# Side-chain replacements in a minibinder against a release factor domain protein

The target is a peptide chain release factor domain-containing protein from Bacillales.

Target sequence: MKTMLDRLKSIEERYEKLNEYLSDPEVVNDPTKLREYSKEQSDIQETVEVYRQYRAAYDQLNDAKAMLEEKLDAEMRDMVKEEISELTEETERLEDELKILLIPKDPNDNKNVIVEVRGAAGGEEAALFCRKPLPHVQSLC

Starting binder sequence: SKLERLERQLMMLDAQLNFLEQMMRKAKAAGDERRYNMDSDYYFRALARFDRVRAHYDRVAAQ

The predicted pose of the binder on its target:
Amino acid sequence: MKTMLDRLKSIEERYEKLNEYLSDPEVVNDPTKLREYSKEQSDIQETVEVYRQYRAAYDQLNDAKAMLEEKLDAEMRDMVKEEISELTEETERLEDELKILLIPKDPNDNKNVIVEVRGAAGGEEAALFCRKPLPHVQSLC
Amino acid sequence: SKLERLERQLMMLDAQLNFLEQMMRKAKAAGDERRYNMDSDYYFRALARFDRVRAHYDRVAAQ
Repeated sequence: MKTMLDRLKSIEERYEKLNEYLSDPEVVNDPTKLREYSKEQSDIQETVEVYRQYRAAYDQLNDAKAMLEEKLDAEMRDMVKEEISELTEETERLEDELKILLIPKDPNDNKNVIVEVRGAAGGEEAALFCRKPLPHVQSLC
Repeated sequence: SKLERLERQLMMLDAQLNFLEQMMRKAKAAGDERRYNMDSDYYFRALARFDRVRAHYDRVAAQ
């Protein structure tokens, strides 16, 4: 639905503006506005994260489909077809998730999750991710 | 060209992976296990795609 994508685009634009406000020292001098902007950003952050994943998957799907219009070796063609199948499933899953996130549901669900998560164990992040350089983009010096 | 298209795909996937790493670090620091697990799933899916596209790029570049 184009209407859903228009709403998501609007929400992402608002998120970007909130990031600008929260980085601007002149704007954050007002503690009330700082608190309000931070809360609004937190409230829409999950929707923006999922939308960005959807948009990335959708763009990748279109790029993969465009590759099939070109001449490919049979082996590469099979690999691209498998990628298209995976990306199609992923975009459908993300679309369903976005539809749920856009349901205006506030009255009964806000108290549902009393989370016991107190894991303030930060700091050990660098060892978790394999730092991969882009193999051929890095030669662009 | 075909290599330029693949290169753009790799740049987009690298940006996606960097963003997800940032989100996972934030979720871990906040103790938000649900969000961490969600972003981790997205991360490893994107990583698998990155690896496949990179292999394709290398084959095309070697020709």

All structures are computed, and every verdict on whether binding rises, falls or holds is a prediction rather than a measurement.

## The middle of the interface and its flanks

The first variant, R45K/L47K/R49L, comes out behind the starting design, the initial baseline, in the prediction. No reliable complex is modelled for it. In the baseline, binder R49 hydrogen-bonds to target Q60, rests against L87 and forms a salt bridge with E90, and leucine can supply neither polar interaction. That is a plausible cost, although it cannot be separated from the changes to binder R45, near target R93, and binder L47, which has no stable partner.

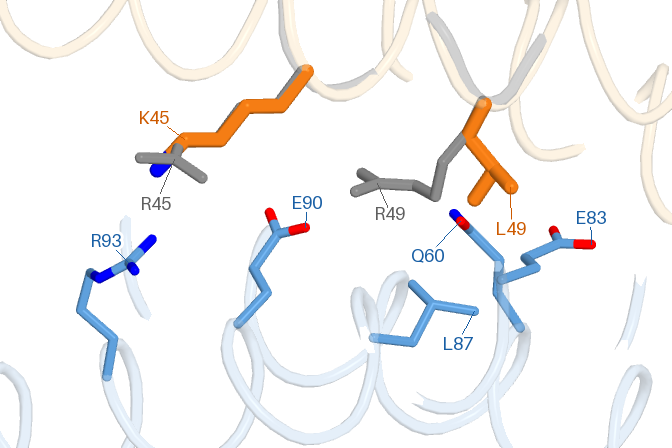
R49L and R45K near target Q60, L87, E90 and R93, overlaid on the baseline pose, with old side chains gray, new ones orange and target residues blue. Only one of the repeated predictions is pictured each time, with dashes for its possible hydrogen bonds; the description keeps to bonds found in a majority of the models.

L20Y/R35S/Y57S is predicted to diminish binding and leaves the binder's placement uncertain. Binder L20 lies against target Q53, where a tyrosine ring may be too bulky. Binder R35 only grazes target E46 and Q45, as binder Y57 does target H136, so the serines remove little direct contact, though they may weaken the second helix.

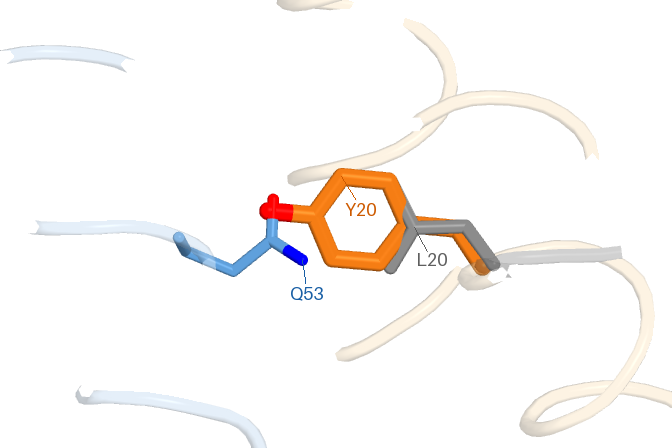
L20Y beside target Q53, overlaid on the baseline pose.

With L10F/R34N, the design falls behind in the prediction and again has no dependable pose. Asparagine cannot keep the salt bridge from binder R34 to target E46, while phenylalanine adds bulk where binder L10 merely brushes target L134. Either replacement could be responsible.

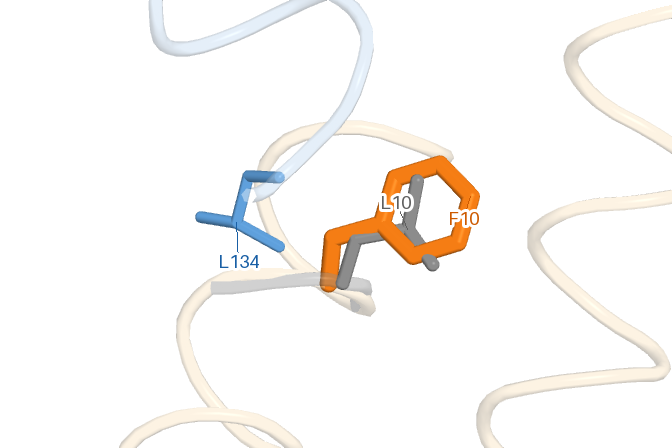
L10F beside target L134, overlaid on the baseline pose.

Q9L/R45E/R49K is also expected to diminish binding, with no trustworthy complex. Binder Q9 had rested on target D63, and glutamate at binder position 45 could in principle relieve the repulsion from target R93. Lysine keeps the charge of binder R49 but lacks its reach and broad hydrogen-bonding group. Charge alone may therefore be insufficient there, though the other replacements cloud that inference.

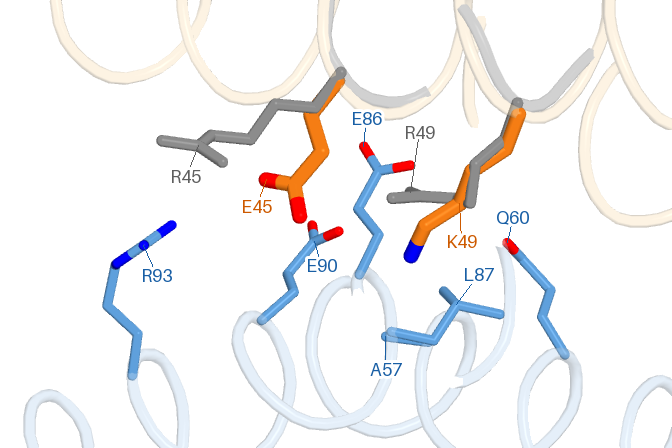
R49K and R45E near target Q60, E86, E90 and R93, overlaid on the baseline pose.

## The binder's ends and the faces of its helices

N37R/H56F comes out ahead in the prediction and becomes the baseline. Binder position 37 has no lasting target contact with either side chain. At position 56, on the second helix, histidine lay against target M76, whereas phenylalanine also reaches M79 and V80. A nonpolar ring suits this hydrophobic patch and is the likelier source of the gain, although it is not tested alone. Binder R5 also acquires a salt bridge with target D63.

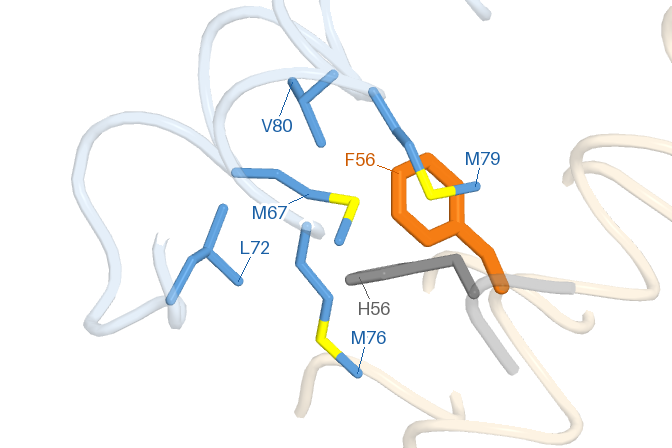
H56F among target M67, L72, M76, M79 and V80.

The single replacement K2E is predicted to diminish binding. Binder K2, at the start of the first helix, sits against target E70 and hydrogen-bonds to the backbone of K71. Glutamate loses that bond and sets a negative charge beside E70, while the salt bridges from binder R5 to target D63 and binder R49 to target E90 disappear. In this pose, the charge reversal appears to unsettle more than its immediate surroundings.

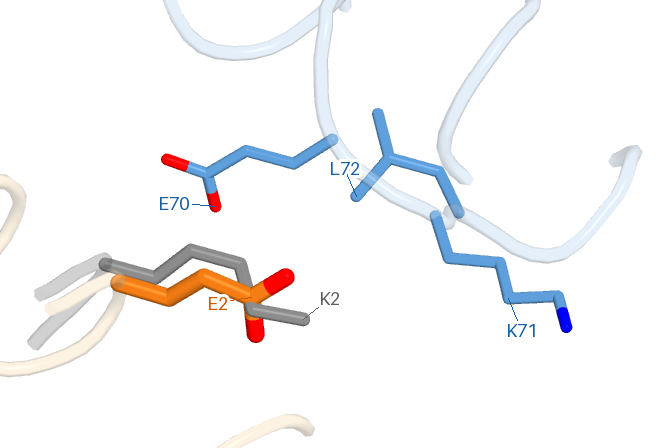
K2E beside target E70, K71 and L72.

R8L/Q9Y/L17E/Y43F ends up behind in the prediction, and its docking is unresolved. Leucine removes the salt bridge from binder R8 to target D63, and phenylalanine lacks the hydroxyl that bonds binder Y43 to the backbone of target L128. The variant also puts a large ring where binder Q9 meets target Q60 and D63, and a charge where binder L17 lies along target R131. No single cause can be picked out.

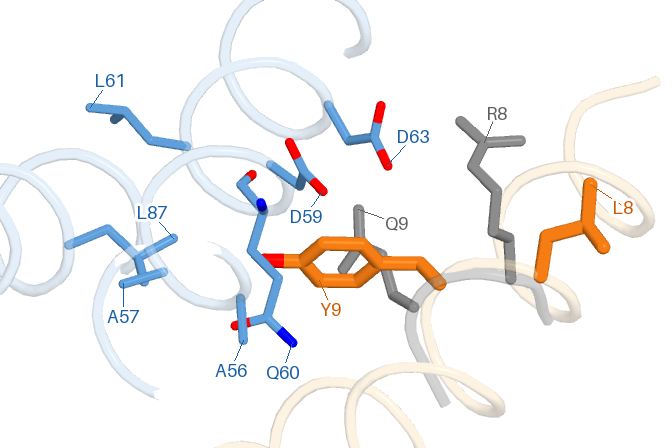
Q9Y and R8L near target D59, Q60 and D63, overlaid on the baseline pose.

M12R/R37Q/Y42E/R49E is predicted to diminish binding sharply and yields no credible pose. Binder R49 pairs with target E83 and E90, so glutamate would turn attraction into repulsion. Binder Y42 covers target V50, Q53 and L94 and hydrogen-bonds to E97, another awkward setting for an acid. Binder M12, against target A56 and D59, may contribute too, whereas R37 has no steady contact to lose.

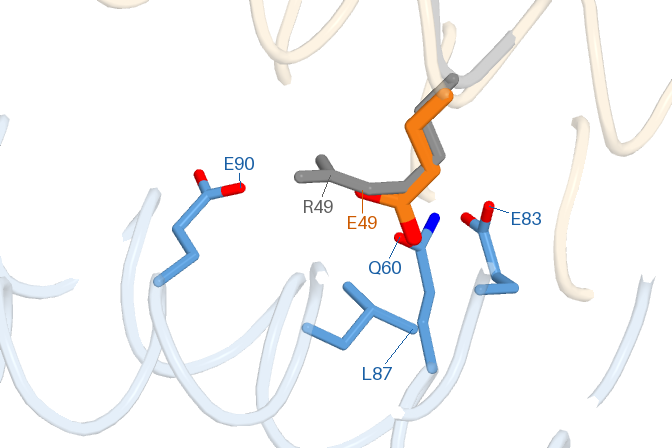
R49E among target Q60, E83, L87 and E90, overlaid on the baseline pose.

The prediction places F44S/R59W behind the baseline. Serine gives up the contact between binder F44 and target L128. Near the binder's C-terminus, tryptophan lies against target D73 and M76 but forfeits the salt bridge that R59 made with target E75. The new ring apparently does not compensate for these losses.

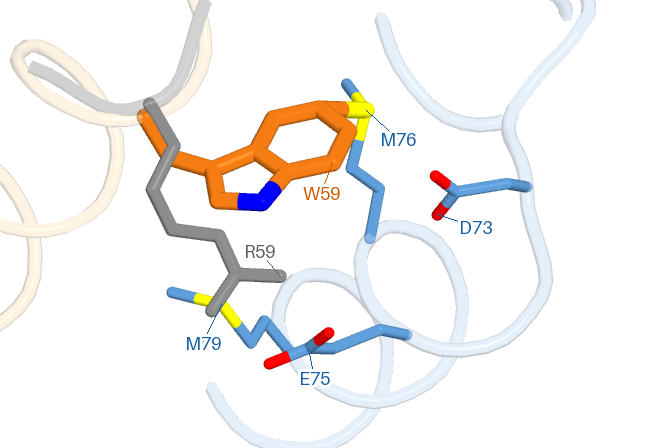
R59W near target D73, E75, M76 and M79.

## The target's loops and neighboring helices

R5M/Q16E/F50Y is predicted to boost binding greatly, and all its replacements are carried forward. Binder F50 rested on target R131, K132 and L134. Tyrosine stays against R131 and adds hydrogen bonds to the backbone of K132, P133 and L134, exploiting polar groups that a loop leaves exposed. Binder M5 trades the salt bridges of arginine with target D63 and E70 for packing against M67 and E70. Binder position 16 switches its hydrogen bond from target Q53 to Q60. The whole pose shifts as well, bringing binder K2 and L6 onto target M76, so the credit cannot be apportioned.

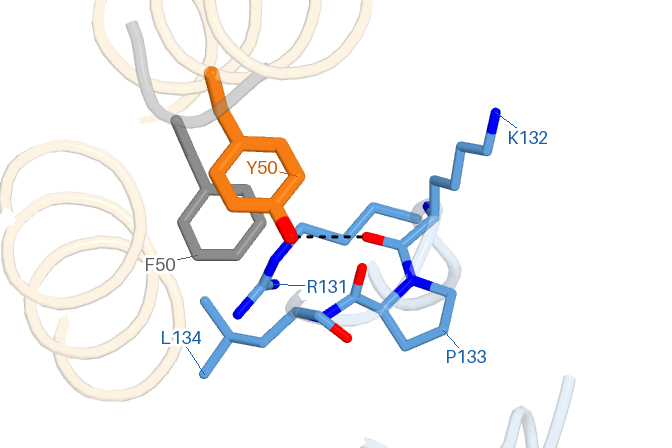
F50Y beside target R131, K132, P133 and L134.

Y42E by itself comes out far behind in the prediction, with no convincing complex. Binder Y42 lies on target Q53 and L94 and hydrogen-bonds to E97. Glutamate probably both strips away the aromatic packing and repels E97. This replacement alone may thus have been enough to undo the earlier variant that contained it.

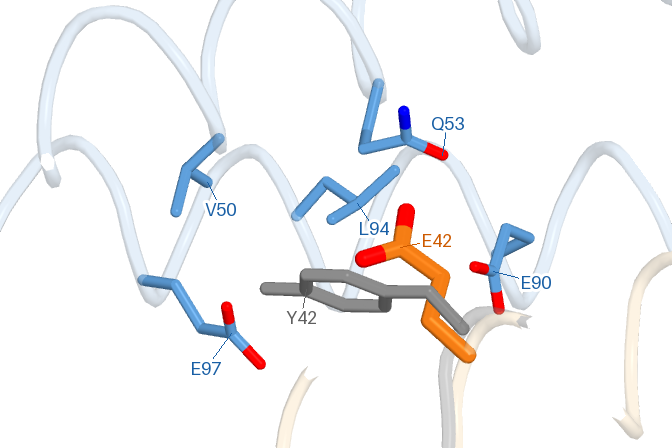
Y42E among target V50, Q53, E90, L94 and E97, overlaid on the baseline pose.

K2E, now made on the shifted baseline, comes out ahead in the prediction and is kept. Binder K2 here forms a salt bridge with target D73 and touches M76. Glutamate retains the M76 contact but faces D73 with a like charge, so the local contacts do not explain the gain. Farther away, binder Q9 settles on target M67 and binder F19 on target Q53, while binder Y42 gains contact with target E90 and loses its bond to E97. The opposite outcomes of K2E show that a replacement's effect can depend on the rest of the design.

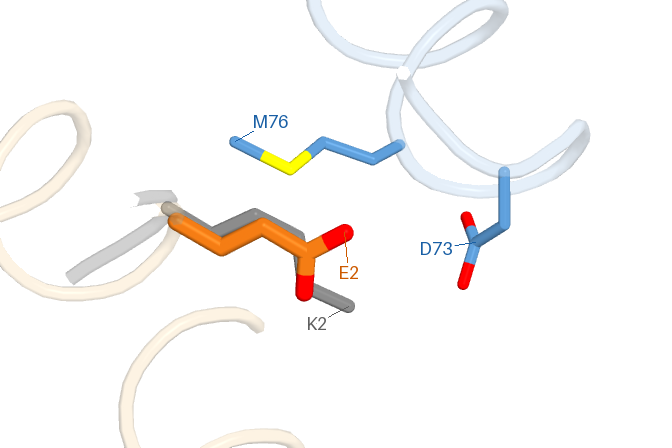
K2E beside target D73 and M76.

L6N/E21L/R49E falls far behind in the prediction and cannot be placed reliably on the target. Reversing the charge of binder R49 again sets an acid against target E83 and E90, its former salt-bridge partners. Asparagine is also a poor substitute for binder L6 against target M76, and the effect of leucine in place of binder E21, beside target F129, is unknown.

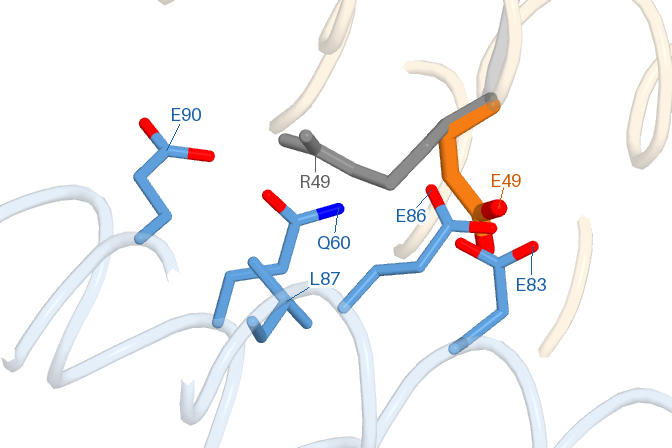
R49E near target E83, E86, L87 and E90, overlaid on the baseline pose.

Q9M/L13K/M38L/R54Y is expected to boost binding and becomes the new baseline. Binder M9 gives up a hydrogen bond to target D63 but extends its packing from M67 to M79 and E83. Where binder L13 only skimmed target Q60, lysine hydrogen-bonds to it and forms a salt bridge with E83. Binder Y54 preserves arginine's contacts with target K132, P135 and the P133 backbone, and also packs against P133. Binder L38 largely withdraws from target E97, to which binder Y42 bonds once more. The gain may reflect a closer match to both nonpolar and acidic surfaces, but no replacement is isolated.

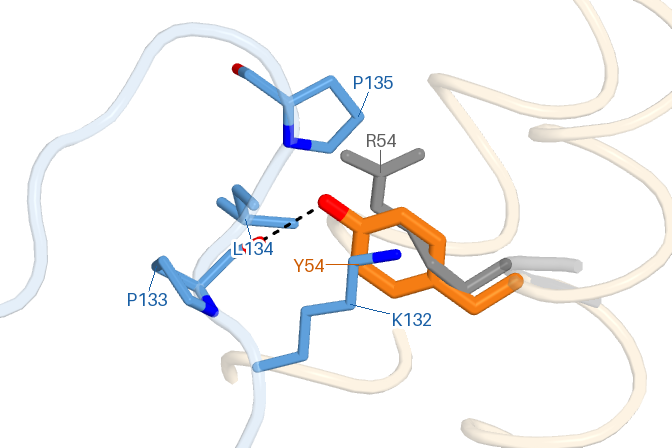
R54Y beside target K132, P133, L134 and P135.

## The acidic surface around target E90

R49L/F56H is predicted to diminish binding severely. Binder position 49 loses its salt bridge with target E90, and the leucine lies among target E82, E83 and E86, whose charges it cannot balance. Histidine at binder position 56 keeps target E75 and M79 but loses M76. The pose moves, and binder M12 leaves target D59 and D63. The result fits a preference for arginine at 49 and phenylalanine at 56, without showing which matters more.

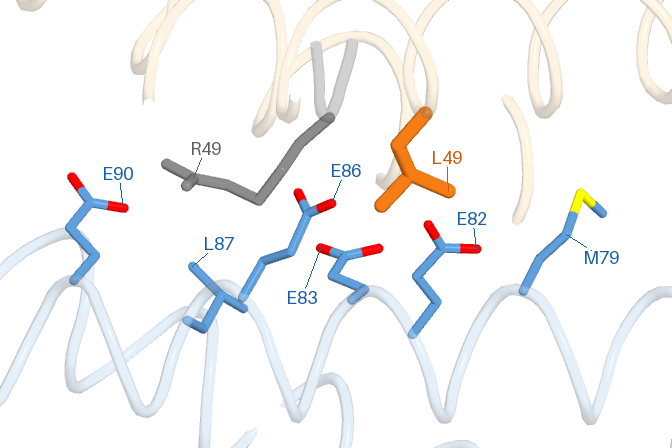
R49L near target E82, E83, E86, L87 and E90.

E16Q/F19Y comes out far behind in the prediction. Binder E16 hydrogen-bonds to target Q60, whereas glutamine turns to E90. Binder position 19 moves from target E49 and Q53 to V50, Q53 and L94. Binder K13 loses its own bond to target Q60, and binder L20 leaves target Q53. These chemically modest replacements seem to disturb the first helix's fit around Q60, outweighing the new contacts.

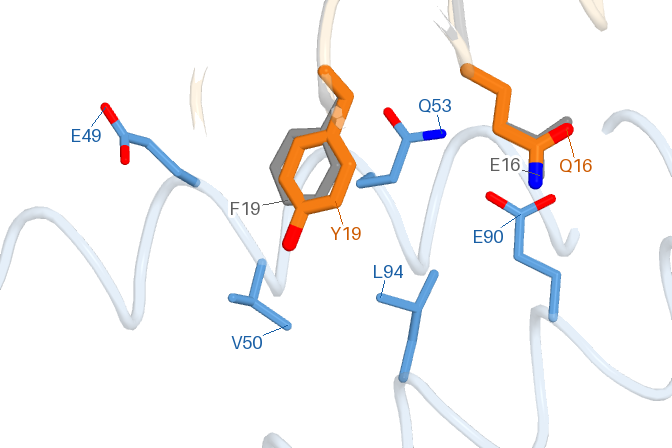
F19Y and E16Q near target E49, V50, Q53, E90 and L94, with the baseline binder overlaid on the variant's pose.

## What the target asks of a binder

The best design is the baseline established by Q9M/L13K/M38L/R54Y, which also carries K2E, R5M, Q16E, N37R, F50Y and H56F. It comes out far ahead of the starting design in the prediction, with a confidently modelled interface.

Final binder sequence: SELEMLERMLMMKDAELNFLEQMMRKAKAAGDERRYRLDSDYYFRALARYDRVYAFYDRVAAQ

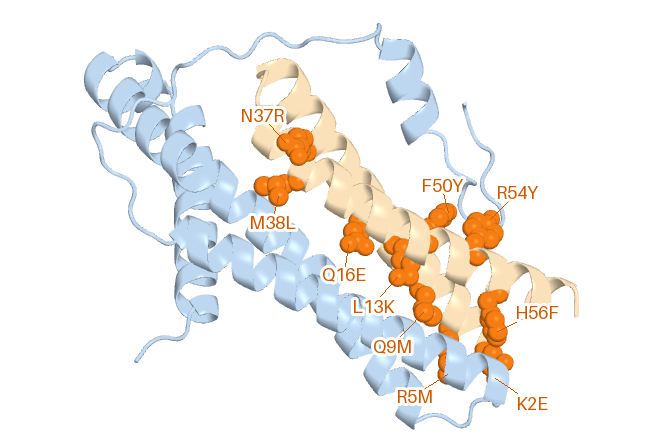
The final complex, with the target pale blue, the binder pale orange and side chains that differ from the start as orange spheres.

The predictions favor nonpolar side chains, binder M5, L6, M9 and F56, over the patch formed by target M67, M76 and M79. Along the target loop from R131 to P135, they favor tyrosines at binder positions 50 and 54, which combine packing with backbone hydrogen bonds. In the middle, they favor binder K13 and E16 bonded to target Q60, with K13 and R49 supplying positive charge to target E83 and E90. Binder Y42, against target L94 and E97, has the clearest support from a single replacement, whereas most other preferences are inferred from combined changes.

The predictions argue against an acid at binder position 42 and against replacing R49, since every variant that does so falls behind. They also discourage reverting binder E16 or F56, though neither reversion is tested alone. Glutamate at binder position 2 is favored only in the later pose and should be reassessed whenever the binder shifts.